Scientist: The starting design is an antibody Fv against a sigma factor-like helix-turn-helix DNA-binding protein from Streptomyces.

Target: MADALASLPPAYREAIVESYAAGRTTRQTATALGLTHETVKSRVFHGLWQLRRILQEQGWASEAAGR

Starting design: VH: EVKLVESGGGLVKPGGSLKLSCAASGFTFSNSFDSWVRQTADKRLEWVASIPLLVNPSYSGSVKGRFTISRDIARNILYLQMSSLRSEDTAMYYCARLDNAFLAMDHWGQGTLVTVSS VL: DVVVTQTPLSLPVSLGDQASISCRSSEVFSDDDLLSNLEWYLQKPGQSPKLLIYKVSNRAPGVPDRFSGSGSGTDFTLKISRVEAEDLGVYYCFDLFSLPPKFGGGTKLEIK

A model of the two together, with the target as the first chain:
Amino acid sequence: MADALASLPPAYREAIVESYAAGRTTRQTATALGLTHETVKSRVFHGLWQLRRILQEQGWASEAAGR
Amino acid sequence: EVKLVESGGGLVKPGGSLKLSCAASGFTFSNSFDSWVRQTADKRLEWVASIPLLVNPSYSGSVKGRFTISRDIARNILYLQMSSLRSEDTAMYYCARLDNAFLAMDHWGQGTLVTVSS
Amino acid sequence: DVVVTQTPLSLPVSLGDQASISCRSSEVFSDDDLLSNLEWYLQKPGQSPKLLIYKVSNRAPGVPDRFSGSGSGTDFTLKISRVEAEDLGVYYCFDLFSLPPKFGGGTKLEIK
């Protein structure tokens, strides 16, 4: 997980970390980062899309973590 | 106006190779999330491959190891290189672009037909 | 792998009728508001698929308000309040975020 997150571009990693690790809604993340709500949603979507494929390639897809 | 035009389809024997092209206008592939989707004769749609905004392409299990998605940024063309073709790869192949606001494939080309037959 | 089931496979209607199409998956699509990306596409005869609904319930530009999408978890519905001739074709649900991304099998909307 931490290695896969590190492989993302910083802006995408930041949006994910501020939303999920910090327990914020995407609106709260947008406020915290000075971004529009749509920008935060887009970054989280693309980042998570890529993360799930990286983790699947590494064999983590067998876990019941949000496919 | 966003426009996508596929080409390169045709008749090929099993085990053969074919390279599909998707020419784009109204946007550039340098900063886009692009996909190939195919439709078989029974009208089922199947996701084939995507090349996302970030780094690594992703493939359906049915084509992984045989197909390669790529882009030529200078020519603004998306490609699908197909090898080791099988009869079950017979389909109409569409390219499609994900819109970043909708997070959905809002533009599709007209398709190019690939027939794999002896 | 996720299995996505559309019902019915064929939906004969008269013009002006209400139509309802179901999309169900074997696993929960994302239940996070952010990741609820269930889409609907319409393919009219001789054409490529066209985006109709994105993020469960949002109409794409130019889509009439007689189309509405709803649902959550594993169960999603597309409704057409008054079917017109231009609505005929095959409807597909899709989730790009699933592993792998998967289309429903399609529902053909046709005249009785």

Numbering runs sequentially along each chain, with antibody residues marked VH or VL. How does it sit?

Colleague: Mostly against the target's helical stretch from Lys41 to Arg53. VH Phe33 lies against His46 and Trp49, and VL Phe97 against Phe45, Leu48, Trp49 and Arg52. CDR-H2 reaches Pro9 and Tyr12, while CDR-L1 reaches Tyr20 and Thr26. All structures and binding outcomes here come from computational prediction, not measurement.

Scientist: What does VL leucine 34 to isoleucine do?

Colleague: Predicted binding is essentially unchanged, so the starting design stays the running best. In CDR-L1, the leucine touches the target's Thr26, Lys41 and Val44. Isoleucine, branching nearer the backbone, touches Val44 and Phe45, and VL Leu96 loses a backbone hydrogen bond to Arg53. It looks like an even trade.

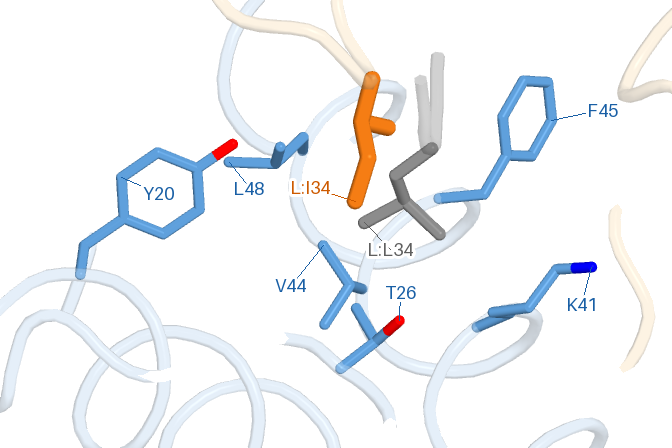
VL leucine 34 to isoleucine, with the old side chain gray, the new one orange and target residues, including Val44 and Phe45, blue. Dashes in these pictures mark polar contacts in a single prediction; the text follows the consensus of the predictions, so the two can differ.

Scientist: And VL serine 98 to alanine?

Colleague: There is no real predicted gain or loss, and serine stays. This CDR-L3 residue hydrogen-bonds to the target's Arg53 through its backbone, which alanine does too, so the hydroxyl seems dispensable.

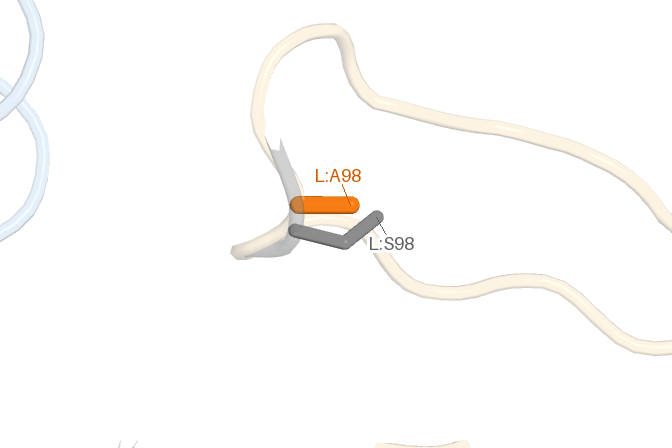
VL serine 98 to alanine, with no target residue close enough to be drawn.

Scientist: What about VH leucine 53 to glycine?

Colleague: Predicted affinity rises, making this the running best. The CDR-H2 leucine rests on the target's His46, whereas glycine only grazes His46 and Tyr12. But other contacts form: VH Pro52 with His46, VH Trp47 with Trp49, and VH Asn100 packing against Ser42. Removing the side chain may let the surrounding residues settle closer.

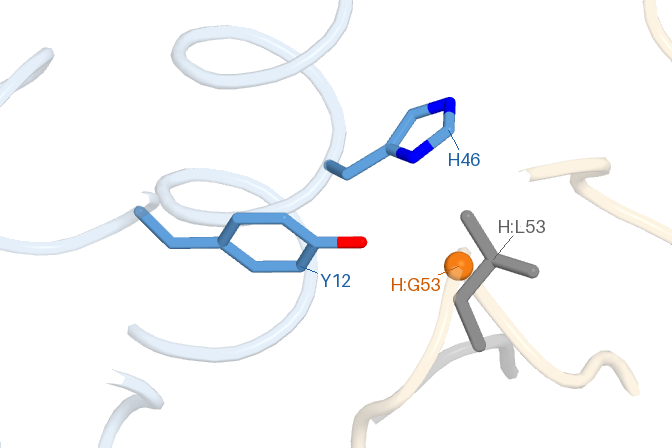
VH leucine 53 to glycine, beside the target's Tyr12 and His46.

Scientist: How does VH asparagine 31 to aspartate fare?

Colleague: Predicted binding is stronger, and the change is carried forward. Both residues sit in CDR-H1 and hardly reach the target's Tyr12 and His46. Elsewhere, VL Pro101 now meets Trp49. The change adds a negative charge with little difference in shape, but its own contacts don't explain the result.

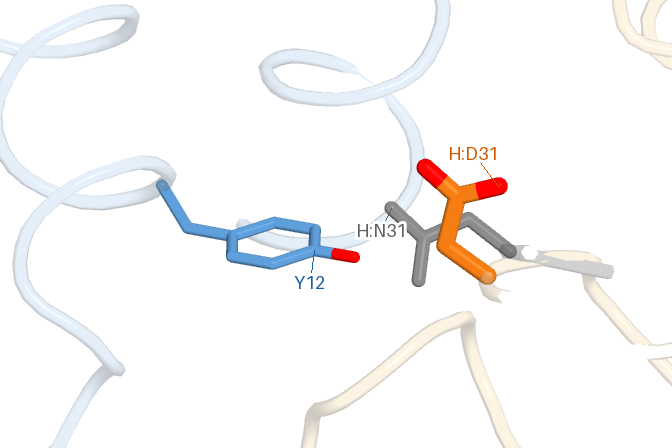
VH asparagine 31 to aspartate, near the target's Tyr12.

Scientist: What happens with VL phenylalanine 97 to methionine?

Colleague: Predicted affinity falls, so phenylalanine stays. In CDR-L3, methionine keeps the target's Phe45, Trp49 and Arg52 but loses Leu48. CDR-H2 also gives up contacts with His46, Tyr12 and Gln50, despite gains for VH Ala101 and VL Leu34. In this setting, a flexible chain may support the overall fit less well than the ring.

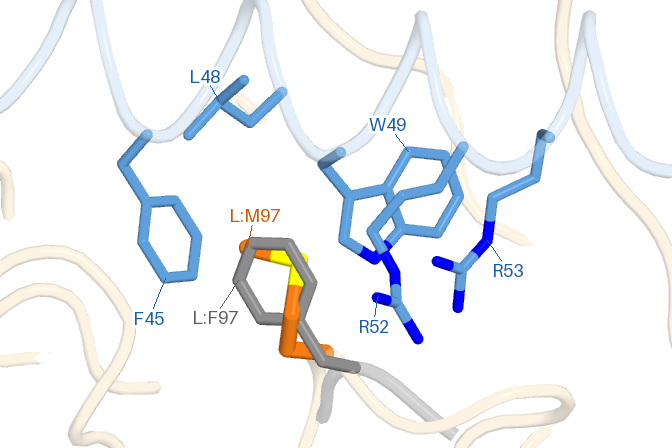
VL phenylalanine 97 to methionine, among the target's Phe45, Leu48, Trp49, Arg52 and Arg53.

Scientist: The next step combines VH aspartate 31 to asparagine, VH serine 32 to asparagine and VL leucine 99 to phenylalanine. How does it do?

Colleague: It brings a large predicted loss, and none of it is kept. Beforehand, the CDR-H1 residues only brush the target, while VL Leu99 in CDR-L3 lies along Arg52, Arg53 and Gln56. Afterward, the complex has no reliable predicted arrangement. The step undoes an earlier helpful change and adds bulk, but I can't single out a cause.

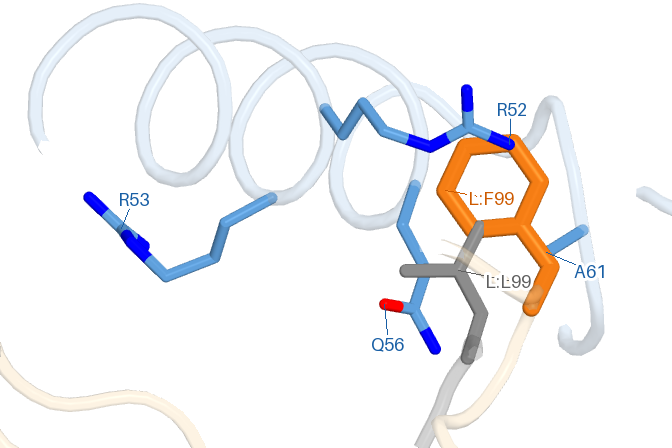
VL leucine 99 to phenylalanine, with the target's Arg52, Arg53, Gln56 and Ala61.

Scientist: What about VH valine 55 to glycine, VL aspartate 33 to glutamate and VL phenylalanine 97 to methionine together?

Colleague: Predicted binding is improved, and all three enter the running best. The CDR-H2 valine touches the target's Pro9, Tyr12 and Gln50, and glycine largely gives that up. Around it, VH Gly53 gains a backbone hydrogen bond to His46, VH Leu54 meets Pro9, and VH Pro52 moves from His46 and Trp49 to Gln50. VL Pro101 leaves Trp49. Neither acidic residue at VL 33, in CDR-L1, holds a steady contact.

This time VL Met97 keeps all the ring's partners, including Leu48. Since it brings a predicted loss alone, its effect may depend on the other changes, or they may outweigh it.

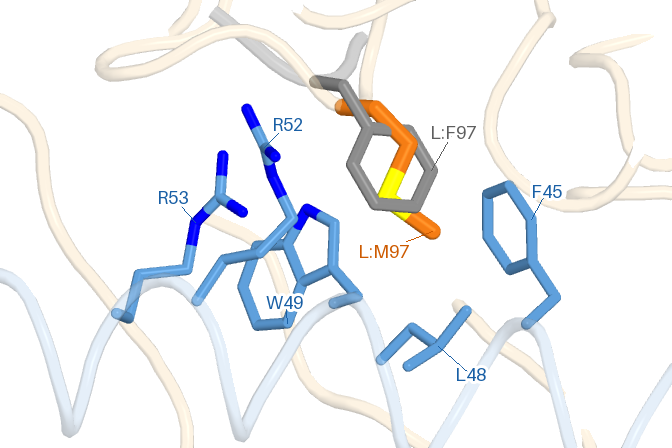
VL phenylalanine 97 to methionine, with the target's Phe45, Leu48, Trp49, Arg52 and Arg53.

Scientist: And VH alanine 101 to arginine?

Colleague: Predicted affinity holds level, so alanine remains. Both residues touch the target's Glu38 from CDR-H3. Opposite charges might be expected to pair, but no salt bridge appears.

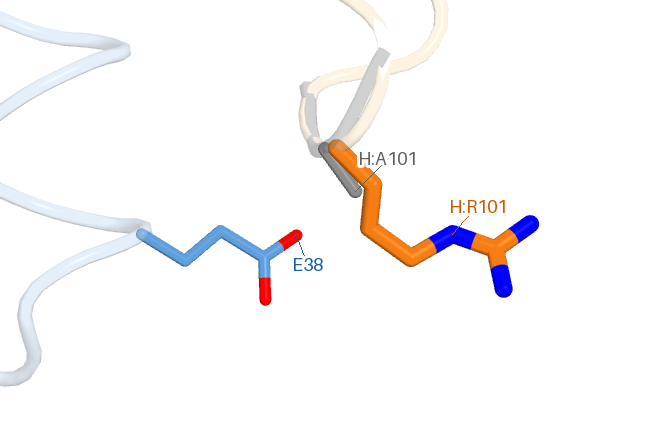
VH alanine 101 to arginine, next to the target's Glu38.

Scientist: What does VH glycine 53 to serine do?

Colleague: Predicted binding is weaker, and glycine stays. Serine trades the backbone hydrogen bond to the target's His46 for a hydrogen bond to Tyr12. VH Asn100 picks up His46, but VH Phe33 and VH Leu98 lose Phe45, and VH Asn56 loses its bond to Gln50. With glycine ahead of both leucine and serine, I infer that this turn fits best without a side chain.

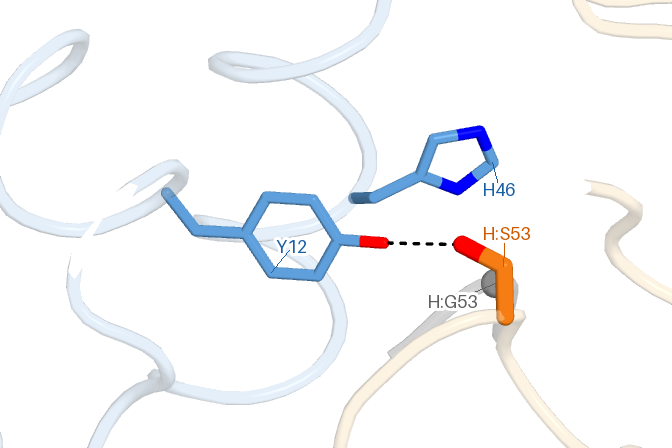
VH glycine 53 to serine, beside the target's Tyr12 and His46.

Scientist: How about VH phenylalanine 33 to glutamate?

Colleague: Predicted affinity falls sharply, and the change is dropped. The CDR-H1 ring packs against the target's Phe45, His46 and Trp49. With glutamate, no dependable bound structure emerges. Burying a charge among those rings, while losing the aromatic packing, is probably too costly.

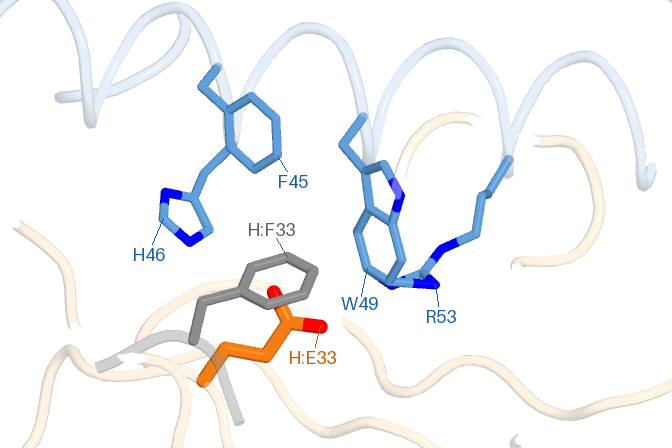
VH phenylalanine 33 to glutamate, facing the target's Phe45, His46, Trp49 and Arg53.

Scientist: And VH serine 58 to aspartate?

Colleague: Predicted binding is about the same, so serine is retained. Both residues touch the target's Trp49 and Arg53 from CDR-H2. Aspartate adds a salt bridge to Arg53, and VH Pro52 regains Trp49, but the new charge also sits near Glu57. Attraction and repulsion may cancel.

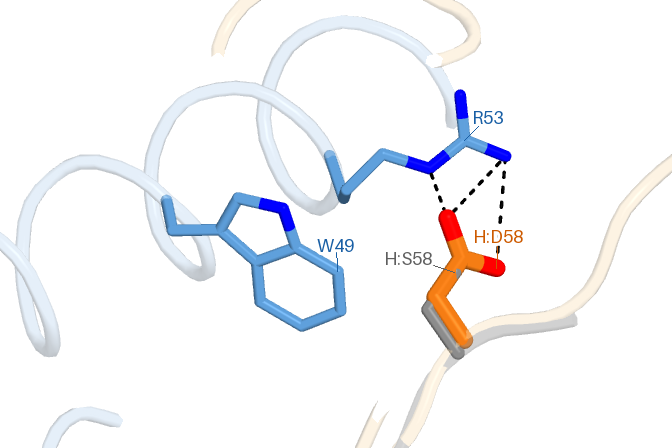
VH serine 58 to aspartate, with the target's Trp49 and Arg53.

Scientist: What comes of VH glycine 55 to leucine?

Colleague: No clear predicted gain or loss, and glycine stays. Where glycine skims the target's Pro9 and Gln50, leucine packs against both, plus Leu8, Tyr12 and His46. However, VH Gly53 loses its bond to His46, VH Leu54 leaves Pro9, and VH Pro52 shifts back to His46 and Trp49. The loop seems to have two comparable ways of fitting.

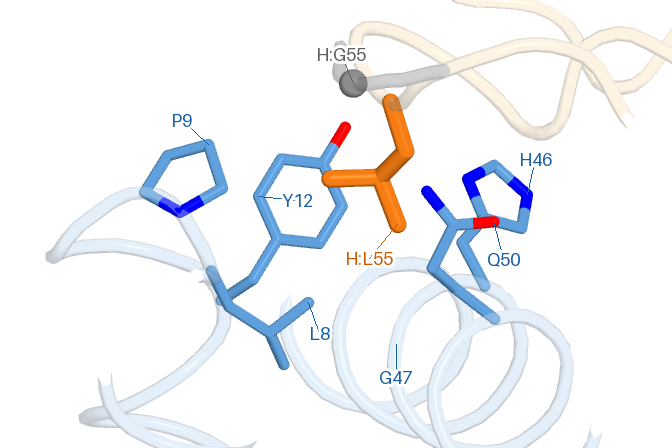
VH glycine 55 to leucine, among the target's Leu8, Pro9, Tyr12, His46 and Gln50.

Scientist: What about VH asparagine 100 to threonine?

Colleague: Predicted affinity barely moves, leaving the running best as it is. The CDR-H3 asparagine touches and hydrogen-bonds to the target's Ser42, while threonine bonds to Glu38 instead. Either small polar residue apparently finds a partner.

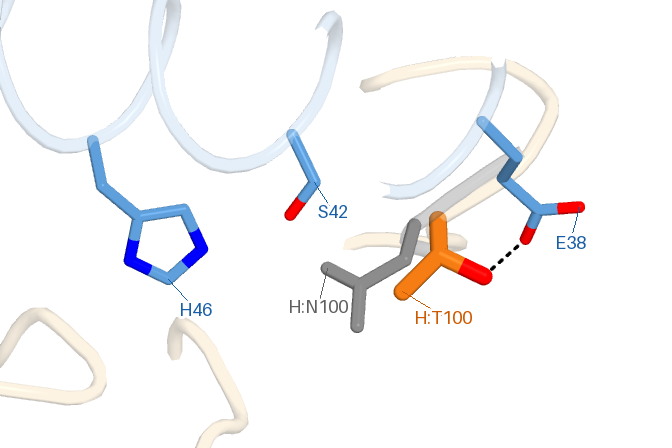
VH asparagine 100 to threonine, near the target's Glu38, Ser42 and His46.

Scientist: How do VH leucine 98 to isoleucine, VH asparagine 100 to tyrosine and VL leucine 35 to arginine do together?

Colleague: Predicted binding is greatly reduced, and all three are dropped. In CDR-H3, isoleucine still touches the target's Phe45, but tyrosine loses the hydrogen bond to Ser42 and scarcely contacts it. In CDR-L1, arginine keeps the Leu48 contact, placing a charge beside a hydrophobic residue. VH Asn56 also loses its bond to Gln50, though VH Pro52 regains Trp49. Tyrosine's bulk and arginine's charge are plausible causes, but neither is tested alone.

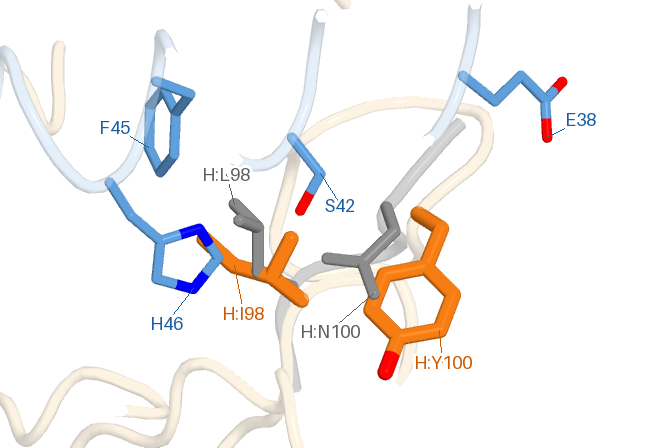
VH asparagine 100 to tyrosine and VH leucine 98 to isoleucine, with the target's Glu38, Ser42, Phe45 and His46.

Scientist: And VL leucine 34 to isoleucine, on the current running best?

Colleague: Here predicted binding is stronger, and the change is kept. Leucine touches the target's Tyr20, Thr26 and Val44, while isoleucine lies along the helix against Lys41, Val44, Phe45 and Leu48. Next door, VL Glu33 gains a hydrogen bond to Thr26. The same change is neutral in the starting design, so its value seems to depend on its surroundings, perhaps including that longer glutamate.

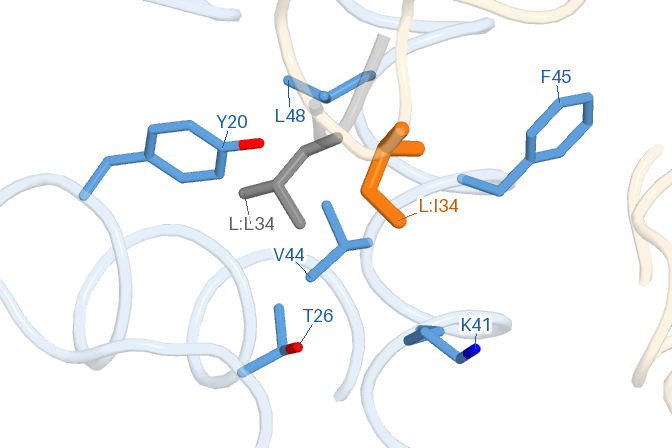
VL leucine 34 to isoleucine, with the target's Tyr20, Thr26, Lys41, Val44, Phe45 and Leu48.

Scientist: Which design is best overall?

Colleague: That one. It carries VH Asp31, Gly53 and Gly55, with VL Glu33, Ile34 and Met97. Predicted binding is much stronger than at the start, though confidence in the modelled interface is only moderate.

Final design: VH: EVKLVESGGGLVKPGGSLKLSCAASGFTFSDSFDSWVRQTADKRLEWVASIPGLGNPSYSGSVKGRFTISRDIARNILYLQMSSLRSEDTAMYYCARLDNAFLAMDHWGQGTLVTVSS VL: DVVVTQTPLSLPVSLGDQASISCRSSEVFSDDEILSNLEWYLQKPGQSPKLLIYKVSNRAPGVPDRFSGSGSGTDFTLKISRVEAEDLGVYYCFDLMSLPPKFGGGTKLEIK

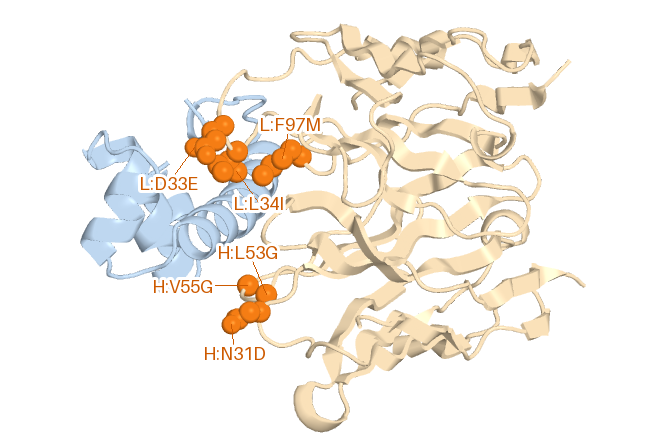
The whole final complex, with the target pale blue, the binder pale orange and side chains that differ from the start as orange spheres.

Scientist: So what does this target want from a binder?

Colleague: The predictions favor hydrophobic cover over its Phe45, Leu48 and Trp49: an aromatic ring at VH 33, with nonpolar side chains at VH 98 and 103 and VL 34, 35 and 97. Isoleucine at VL 34 and methionine at VL 97 suit only some surroundings. Glycine is favored at VH 53, where the CDR-H2 backbone bonds to His46, with neighbors bonding to Tyr12 and Gln50. VH 55 accepts glycine or leucine.

Around that core, the preferred design has aspartate at VH 31, a small polar residue at VH 100, and acidic residues at VL 32 and 33 bonding to Tyr20 and Thr26. The predictions argue against a charge at VH 33 or a side chain at VH 53 and, less certainly, against bulky rings at VH 100 or VL 99 and arginine at VL 35. Adding an opposite charge near Glu38 or Arg53 brings no predicted gain by itself.